Side chains at the interface of a minibinder and UPF0225 protein G0Q06_03240

The surface that the binder covered on the bacterial UPF0225 protein G0Q06_03240 consisted mostly of strands, bordered by loops and a little helix. It mixed hydrophobic side chains with charged ones, notably lysines and arginines. All structures and binding outcomes described here were computed, not measured.

Target sequence: MTDGIKLCACASGLAYADCCRSYHLGVSKAPTALALMRSRYCAYVIGEIDYLVQTTLPAARKADLRDSYKSTYDSINWIGLEVVTTWLGGENDKIGKVEFRAFYIQDGQRSTHHEVSRFRRSKGLWFYVDGQVEDSRQ

Starting binder, 90 residues: QSYLTEENIDEEADDLIDFVYEMKKQGKKDPLSIWLPDLKEYPKEVQDEQKEYVEAALKSDRKEAKKYAIRFAKVQLSAARELKRRKLQQ

Here is the predicted structure of the unmutated complex.
Amino acid sequence: MTDGIKLCACASGLAYADCCRSYHLGVSKAPTALALMRSRYCAYVIGEIDYLVQTTLPAARKADLRDSYKSTYDSINWIGLEVVTTWLGGENDKIGKVEFRAFYIQDGQRSTHHEVSRFRRSKGLWFYVDGQVEDSRQ
Amino acid sequence: QSYLTEENIDEEADDLIDFVYEMKKQGKKDPLSIWLPDLKEYPKEVQDEQKEYVEAALKSDRKEAKKYAIRFAKVQLSAARELKRRKLQQ
Repeated sequence: MTDGIKLCACASGLAYADCCRSYHLGVSKAPTALALMRSRYCAYVIGEIDYLVQTTLPAARKADLRDSYKSTYDSINWIGLEVVTTWLGGENDKIGKVEFRAFYIQDGQRSTHHEVSRFRRSKGLWFYVDGQVEDSRQ
Repeated sequence: QSYLTEENIDEEADDLIDFVYEMKKQGKKDPLSIWLPDLKEYPKEVQDEQKEYVEAALKSDRKEAKKYAIRFAKVQLSAARELKRRKLQQ
């Protein structure tokens, strides 16, 4: 049986099992801000809500964070990702920024989520901190 | 949502310093425009603090640069709250 090959939603070109699955399972940790951003996008696509919470900087977690991520998963159909650029965020950096566009459908309407996200490496692990966001309709 | 609050200004300043120092080390120009993409929409005093911070970071130790980064974060927080207040009144 040759089933089980499922391309990762982050558009890396790799199978999910060889890409974001190991991060979602906690078998390995994203080594860069970009890897974390891609794995979080994939988590939004497939509903890995615990991963989204766990990879948000602890001090940035609001009381309703899990419910907010779940609400997004329930209402938004993500249909693509474009990484625009990155600043820092390498394996030995403390801070990283990633600019990306994520495309989605909500209530039958196509839209673009444009974000410049900040990531921080704390105790050897990358976390999402916050982002400057602009969404627009198509 | 923005991470910056009155309670975490010190951490925000550390992130800003880490970003500016490393960007300058890599020869990247205008690190504060990348840090805060909407900087041009902020009051002129916030923009002017950008220049002072960069100059301090270039010529002083991290402790001295942090004083300016804290001032920048405080002005940024105040300006963001004022902008939000004006939008709610419209």

The binder met this surface with its N-terminal loop, its first two helices and the loop after them. Each round applied one or more edits to the running best, initially the starting binder, and compared the variant with it.

Round 1 made S78P in the binder's helix 4, where the serine had no lasting contact with the target. Our calculations indicated that S78P favored complex formation, and it was carried forward. The proline also stayed clear of the target, so the contacts did not explain the gain, an unusual one for a residue that tends to disrupt helices.

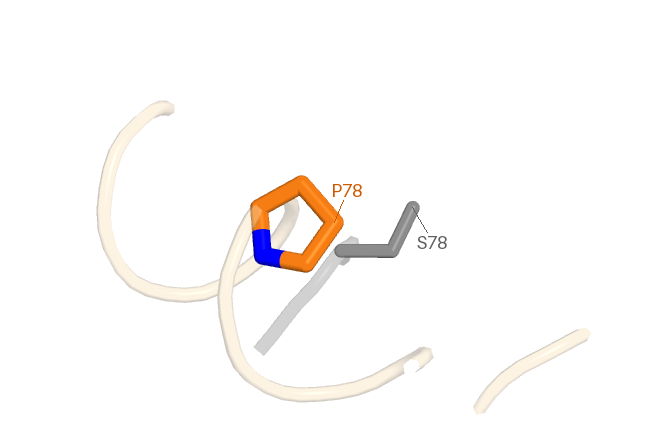
S78P, with the old side chain gray and the new one orange; target residues, blue in the close-ups, are too distant to appear here. In every panel, a dashed line is a polar contact in that particular model; only those that persist from model to model count as bonds in the text.

Round 2 combined S2A+I34N. Loop residue S2 grazed target D130, while I34 in helix 2 rested against target W87. In our computational screen, the pair was predicted to weaken binding, and it was dropped. A2 still grazed D130, and N34 kept the W87 contact while adding a backbone hydrogen bond with target K97. A polar amide probably suited the tryptophan less than isoleucine did, although neither edit was tested alone.

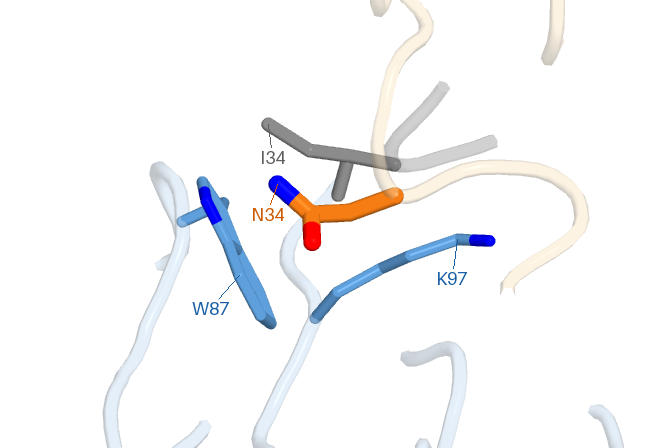
I34N beside target W87 and K97.

Round 3 tried I34F, again replacing the isoleucine that lay against target W87. With I34F, the binder was expected to bind less avidly, so isoleucine stayed. F34 still met W87, and binder Q26 gained a hydrogen bond to target D93. Hydrophobicity alone was apparently insufficient, and the larger, flat ring may have fitted less well than a compact branched chain.

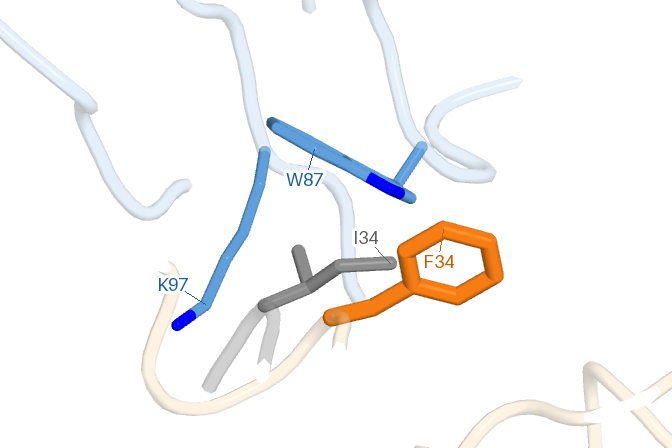
I34F with target W87 and K97.

Round 4 introduced Q26F in helix 1, where the glutamine lightly touched target L88 and D93. Against the running best, this variant was predicted to bind far more weakly and was set aside. It could not be placed reliably on the target, leaving its contacts unknown. Possibly a rigid ring was hard to accommodate beside a loop bearing a charged aspartate.

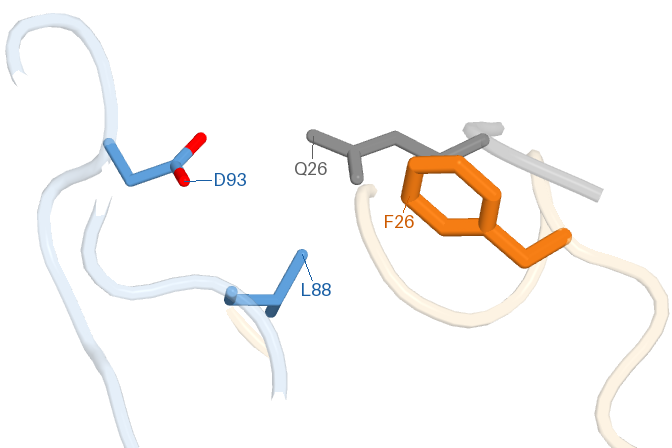
Q26F near target L88 and D93.

Round 5 made Q1W at the binder's N-terminus, which brushed target K62 and D130. Our calculations indicated that Q1W disfavored complex formation, and it was not kept. W1 only skimmed target D130 and G131, while binder E11 settled against target R120. The likely drawback was a large hydrophobic ring with nowhere to bury itself.

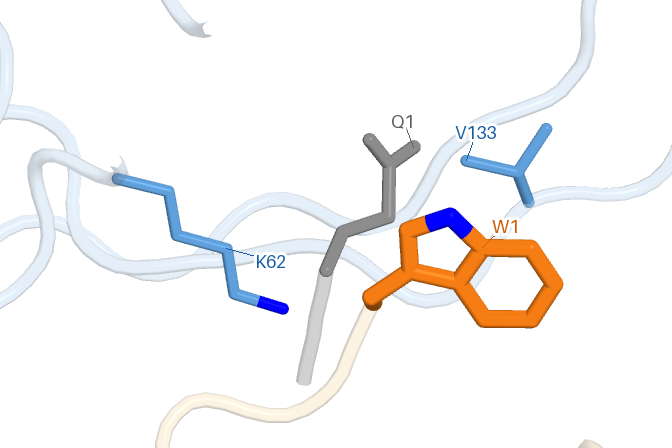
Q1W with target K62 and V133.

Round 6 tested Y3R. This loop tyrosine lay against target L57, A59, A60, R120, V129 and D130, with a backbone hydrogen bond to D130. In our screen, Y3R was predicted to weaken binding greatly, and tyrosine was retained. R3 kept that bond but lost L57 and A59, and brought its positive charge near target R118 and R120. Elsewhere, binder Q1, E11 and I34 gained contacts, while binder D38 lost a hydrogen bond to target Q132. Poorer packing and charge repulsion probably outweighed the gains.

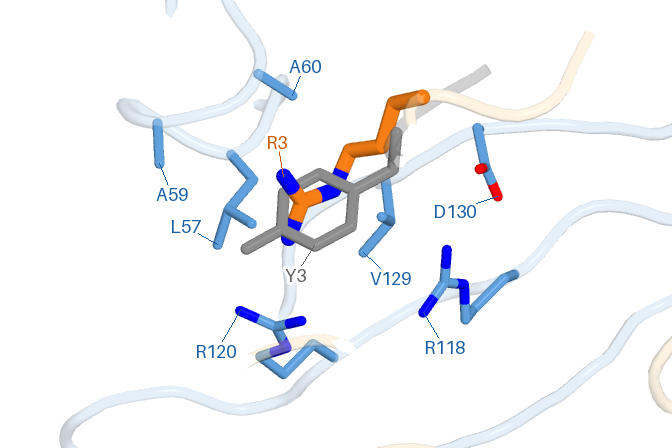
Y3R among target L57, A59, A60, R118, R120, V129 and D130.

Round 7 placed W35E in helix 2. The tryptophan had packed against target I95, K97 and R118 and formed a backbone hydrogen bond with K97. With W35E, the binder was expected to bind far less avidly, and the edit was discarded. No dependable bound structure emerged. Glutamate might seem a natural partner for lysine and arginine, but their long hydrocarbon stems also offer a packing surface, which the broad indole presumably used.

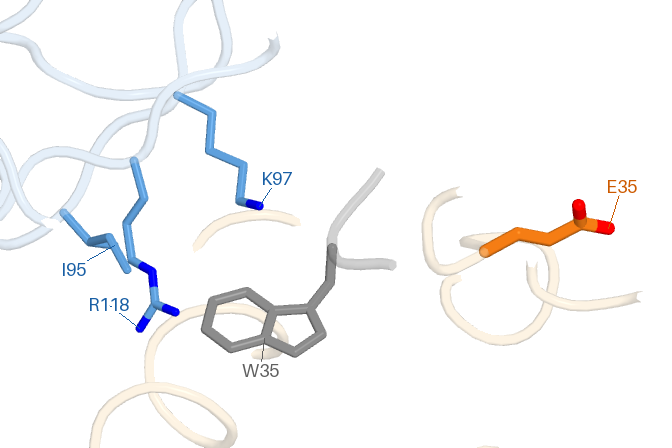
W35E laid onto the earlier design's pose, with target I95, K97 and R118.

Round 8 made E11A in helix 1. E11 had formed a salt bridge with target R120 in the starting design, but hardly touched it in the running best. The E11A variant was predicted to be the tighter binder of the two, so the running best now carried S78P+E11A. A11 had similarly slight contact with R120, and the interface offered no clear explanation. Alanine may have stabilized the helix or eased repulsion within its acidic stretch.

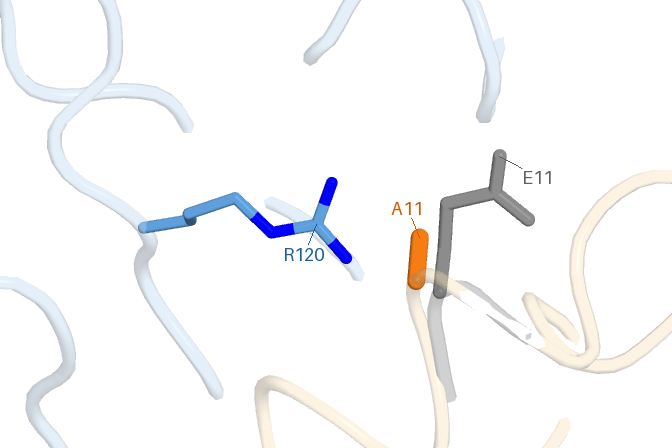
E11A opposite target R120.

Round 9 tried Y3Q. The tyrosine still covered target L57, A59, A60, R120, V129 and D130, and now had a hydrogen bond to R120 as well as the backbone one to D130. Our calculations indicated that Y3Q strongly disfavored complex formation, and the running best stood. The variant's position on the target was uncertain. Since neutral glutamine also fared poorly, the loss of the aromatic ring seemed a better common explanation for Y3R and Y3Q than charge.

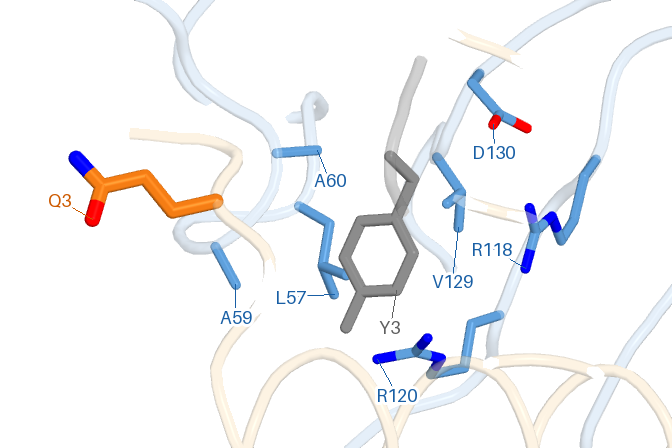
Y3Q laid onto the earlier design's pose, among target residues including L57, A59, A60 and V129.

Round 10 introduced I34H at the isoleucine contacting target W87. In our screen, I34H was predicted to weaken binding sharply and was not adopted. The modelled complex was too uncertain for its contacts to be read. Histidine is polar like asparagine and flat like phenylalanine, so it may have combined the drawbacks of both.

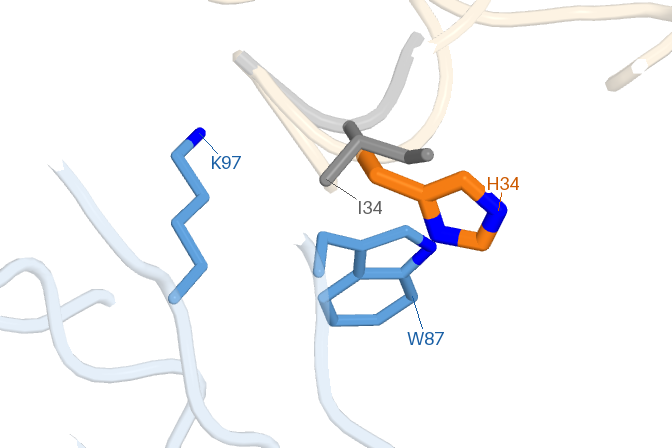
I34H next to target W87 and K97.

Round 11 paired E22G+A57I. In helix 1, E22 leaned on target L88 with its negative charge close to target D93, whereas A57 in helix 3 had no persistent target contact. With both edits, the binder was expected to bind more avidly, and they joined S78P+E11A in the running best. G22 scarcely reached L88, and I57 remained off the interface. Binder Q26 now packed against L88, while binder M23 ceased to. Relief of repulsion with D93 was a plausible reason, but A57I could have acted through the binder's fold, so neither edit could be credited alone.

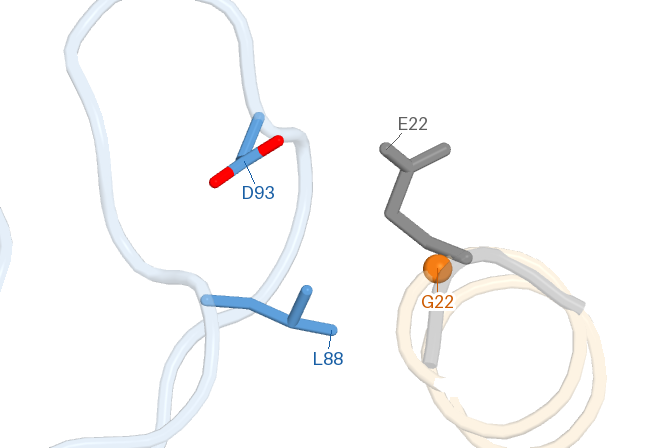
E22G beside target L88 and D93.

Round 12 made F19Y in helix 1, where the phenylalanine nestled among target W87, L88, I95 and K97. Compared with the running best, the variant was predicted to bind much more weakly, and F19 stayed. No trustworthy binding arrangement was found. Tyrosine adds only a hydroxyl, suggesting that this largely nonpolar site lacked either room or a hydrogen-bond partner for it.

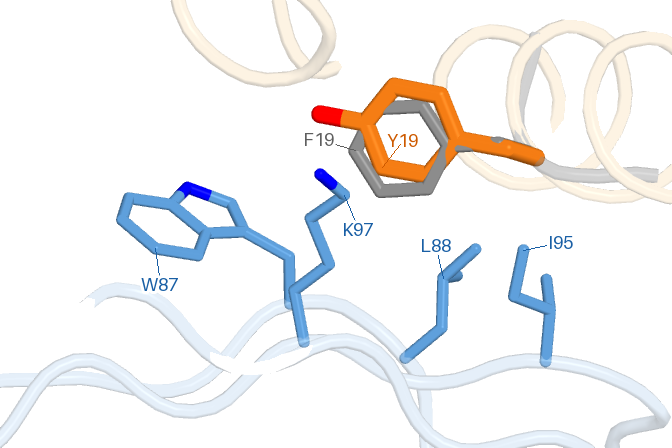
F19Y laid onto the earlier design's pose, with target W87, L88, I95 and K97.

Round 13 tested Q1E, at a glutamine in glancing contact with target K62, D130 and G131. Our calculations indicated that Q1E was roughly neutral toward complex formation, and the running best was unchanged. E1 still brushed K62 and D130. The terminus was probably too loosely engaged for the added charge to matter, or attraction to the lysine offset repulsion from the aspartate.

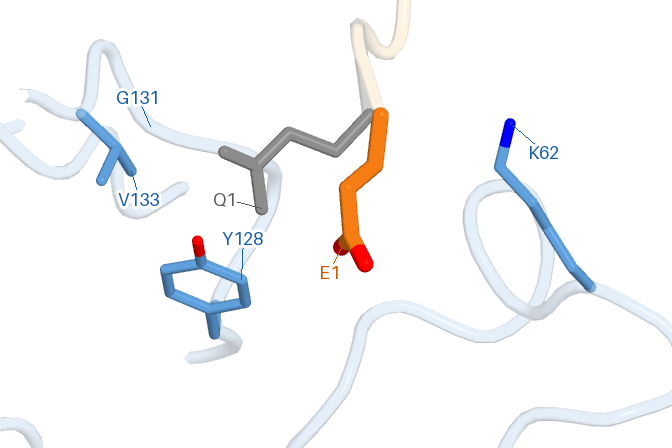
Q1E with target K62, Y128, G131 and V133.

Round 14 tried Y3F, removing the hydroxyl from the tyrosine that hydrogen-bonded to target R120 and covered the patch around target L57 and V129. In our screen, Y3F was predicted to leave binding about the same, and tyrosine remained. F3 lost the hydrogen bond to R120 but preserved all the packing partners and the backbone bond with target D130. Set beside Y3R and Y3Q, this implied that the ring mattered and the hydroxyl was dispensable.

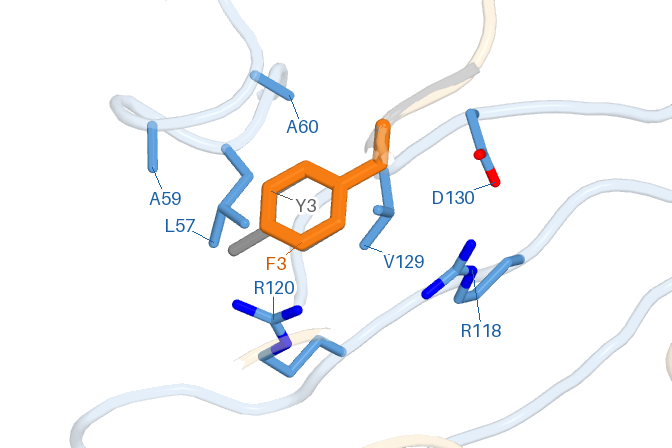
Y3F among target residues including L57, R120, V129 and D130.

Round 15 introduced F19W, enlarging the ring that sat among target W87, L88, I95 and K97. With F19W, the binder was expected to bind far less avidly, and the edit was dropped. W19 touched the same residues, and binder M23 regained target L88, so the contacts alone did not account for the loss. The bulkier indole may have reached those partners only with a strained fit.

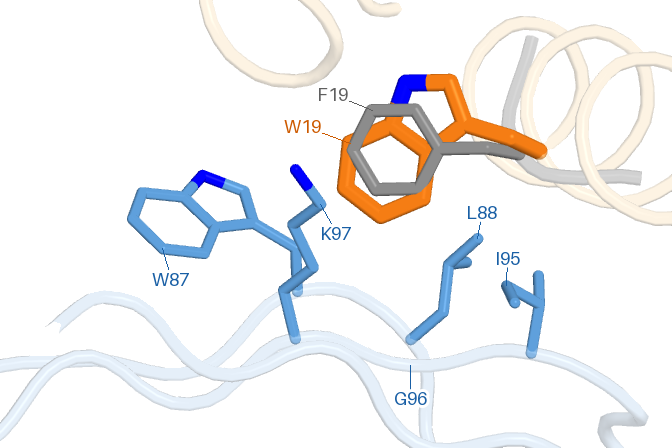
F19W with target W87, L88, I95, G96 and K97.

Round 16 made F19T, putting a small polar residue where phenylalanine met target W87, L88, I95 and K97. Against the running best, this variant was predicted to bind far more weakly and was not kept. Its placement on the target was unresolved. Threonine probably left the hydrophobic site underfilled, and together with F19Y and F19W, this pointed to a close match with phenylalanine in both size and polarity.

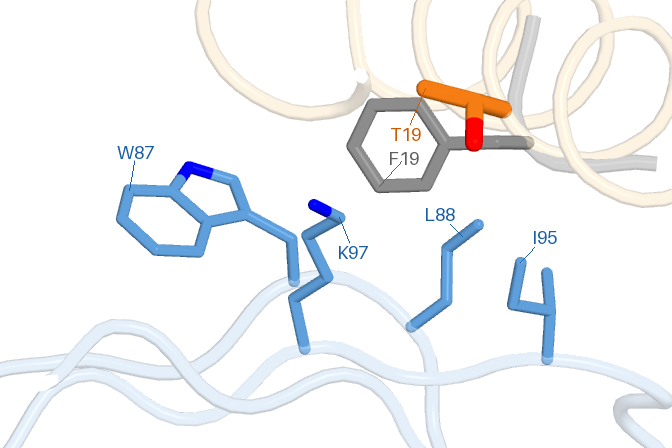
F19T laid onto the earlier design's pose, with target W87, L88, I95 and K97.

The best design overall carried E11A+E22G+A57I+S78P. It was predicted to bind far better than the start, and its interface was modelled with confidence.

Final sequence: QSYLTEENIDAEADDLIDFVYGMKKQGKKDPLSIWLPDLKEYPKEVQDEQKEYVEAILKSDRKEAKKYAIRFAKVQLPAARELKRRKLQQ

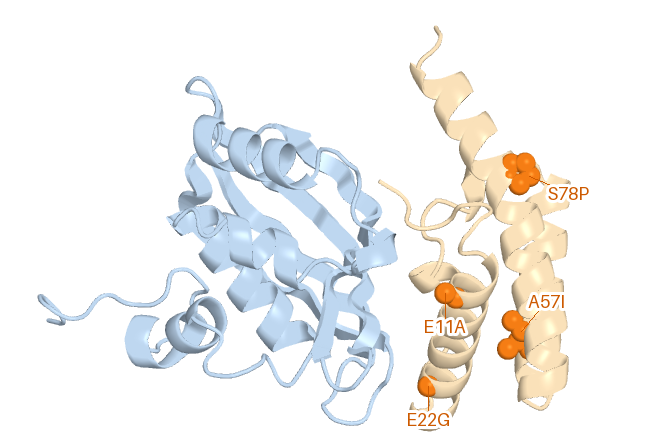
The final complex, with the target pale blue, the binder pale orange and the side chains that differ from the start as orange spheres.

The predictions favored an interface carried by binder positions 3, 19, 34 and 35. Position 3 called for an aromatic ring, tyrosine or phenylalanine, over target L57, A59, A60 and V129. Position 19 was stricter, accepting only phenylalanine, of the residues tried, among target W87, L88, I95 and K97. Position 34 did best with isoleucine against target W87, and position 35 with tryptophan across target I95, K97 and R118. In the final model, binder E12 also formed a salt bridge with target R118, and binder D15 with target R118 and R120, although neither position was varied.

At the margins, the predictions favored alanine at binder position 11, glutamine at 26, glutamine or glutamate at 1, and glycine at 22 when accompanied by A57I. They argued against bulky aromatics at 1 and 26, against trading the central hydrophobic side chains for polar or charged ones and, more tentatively, against placing like charges beside target D93, R118 or R120.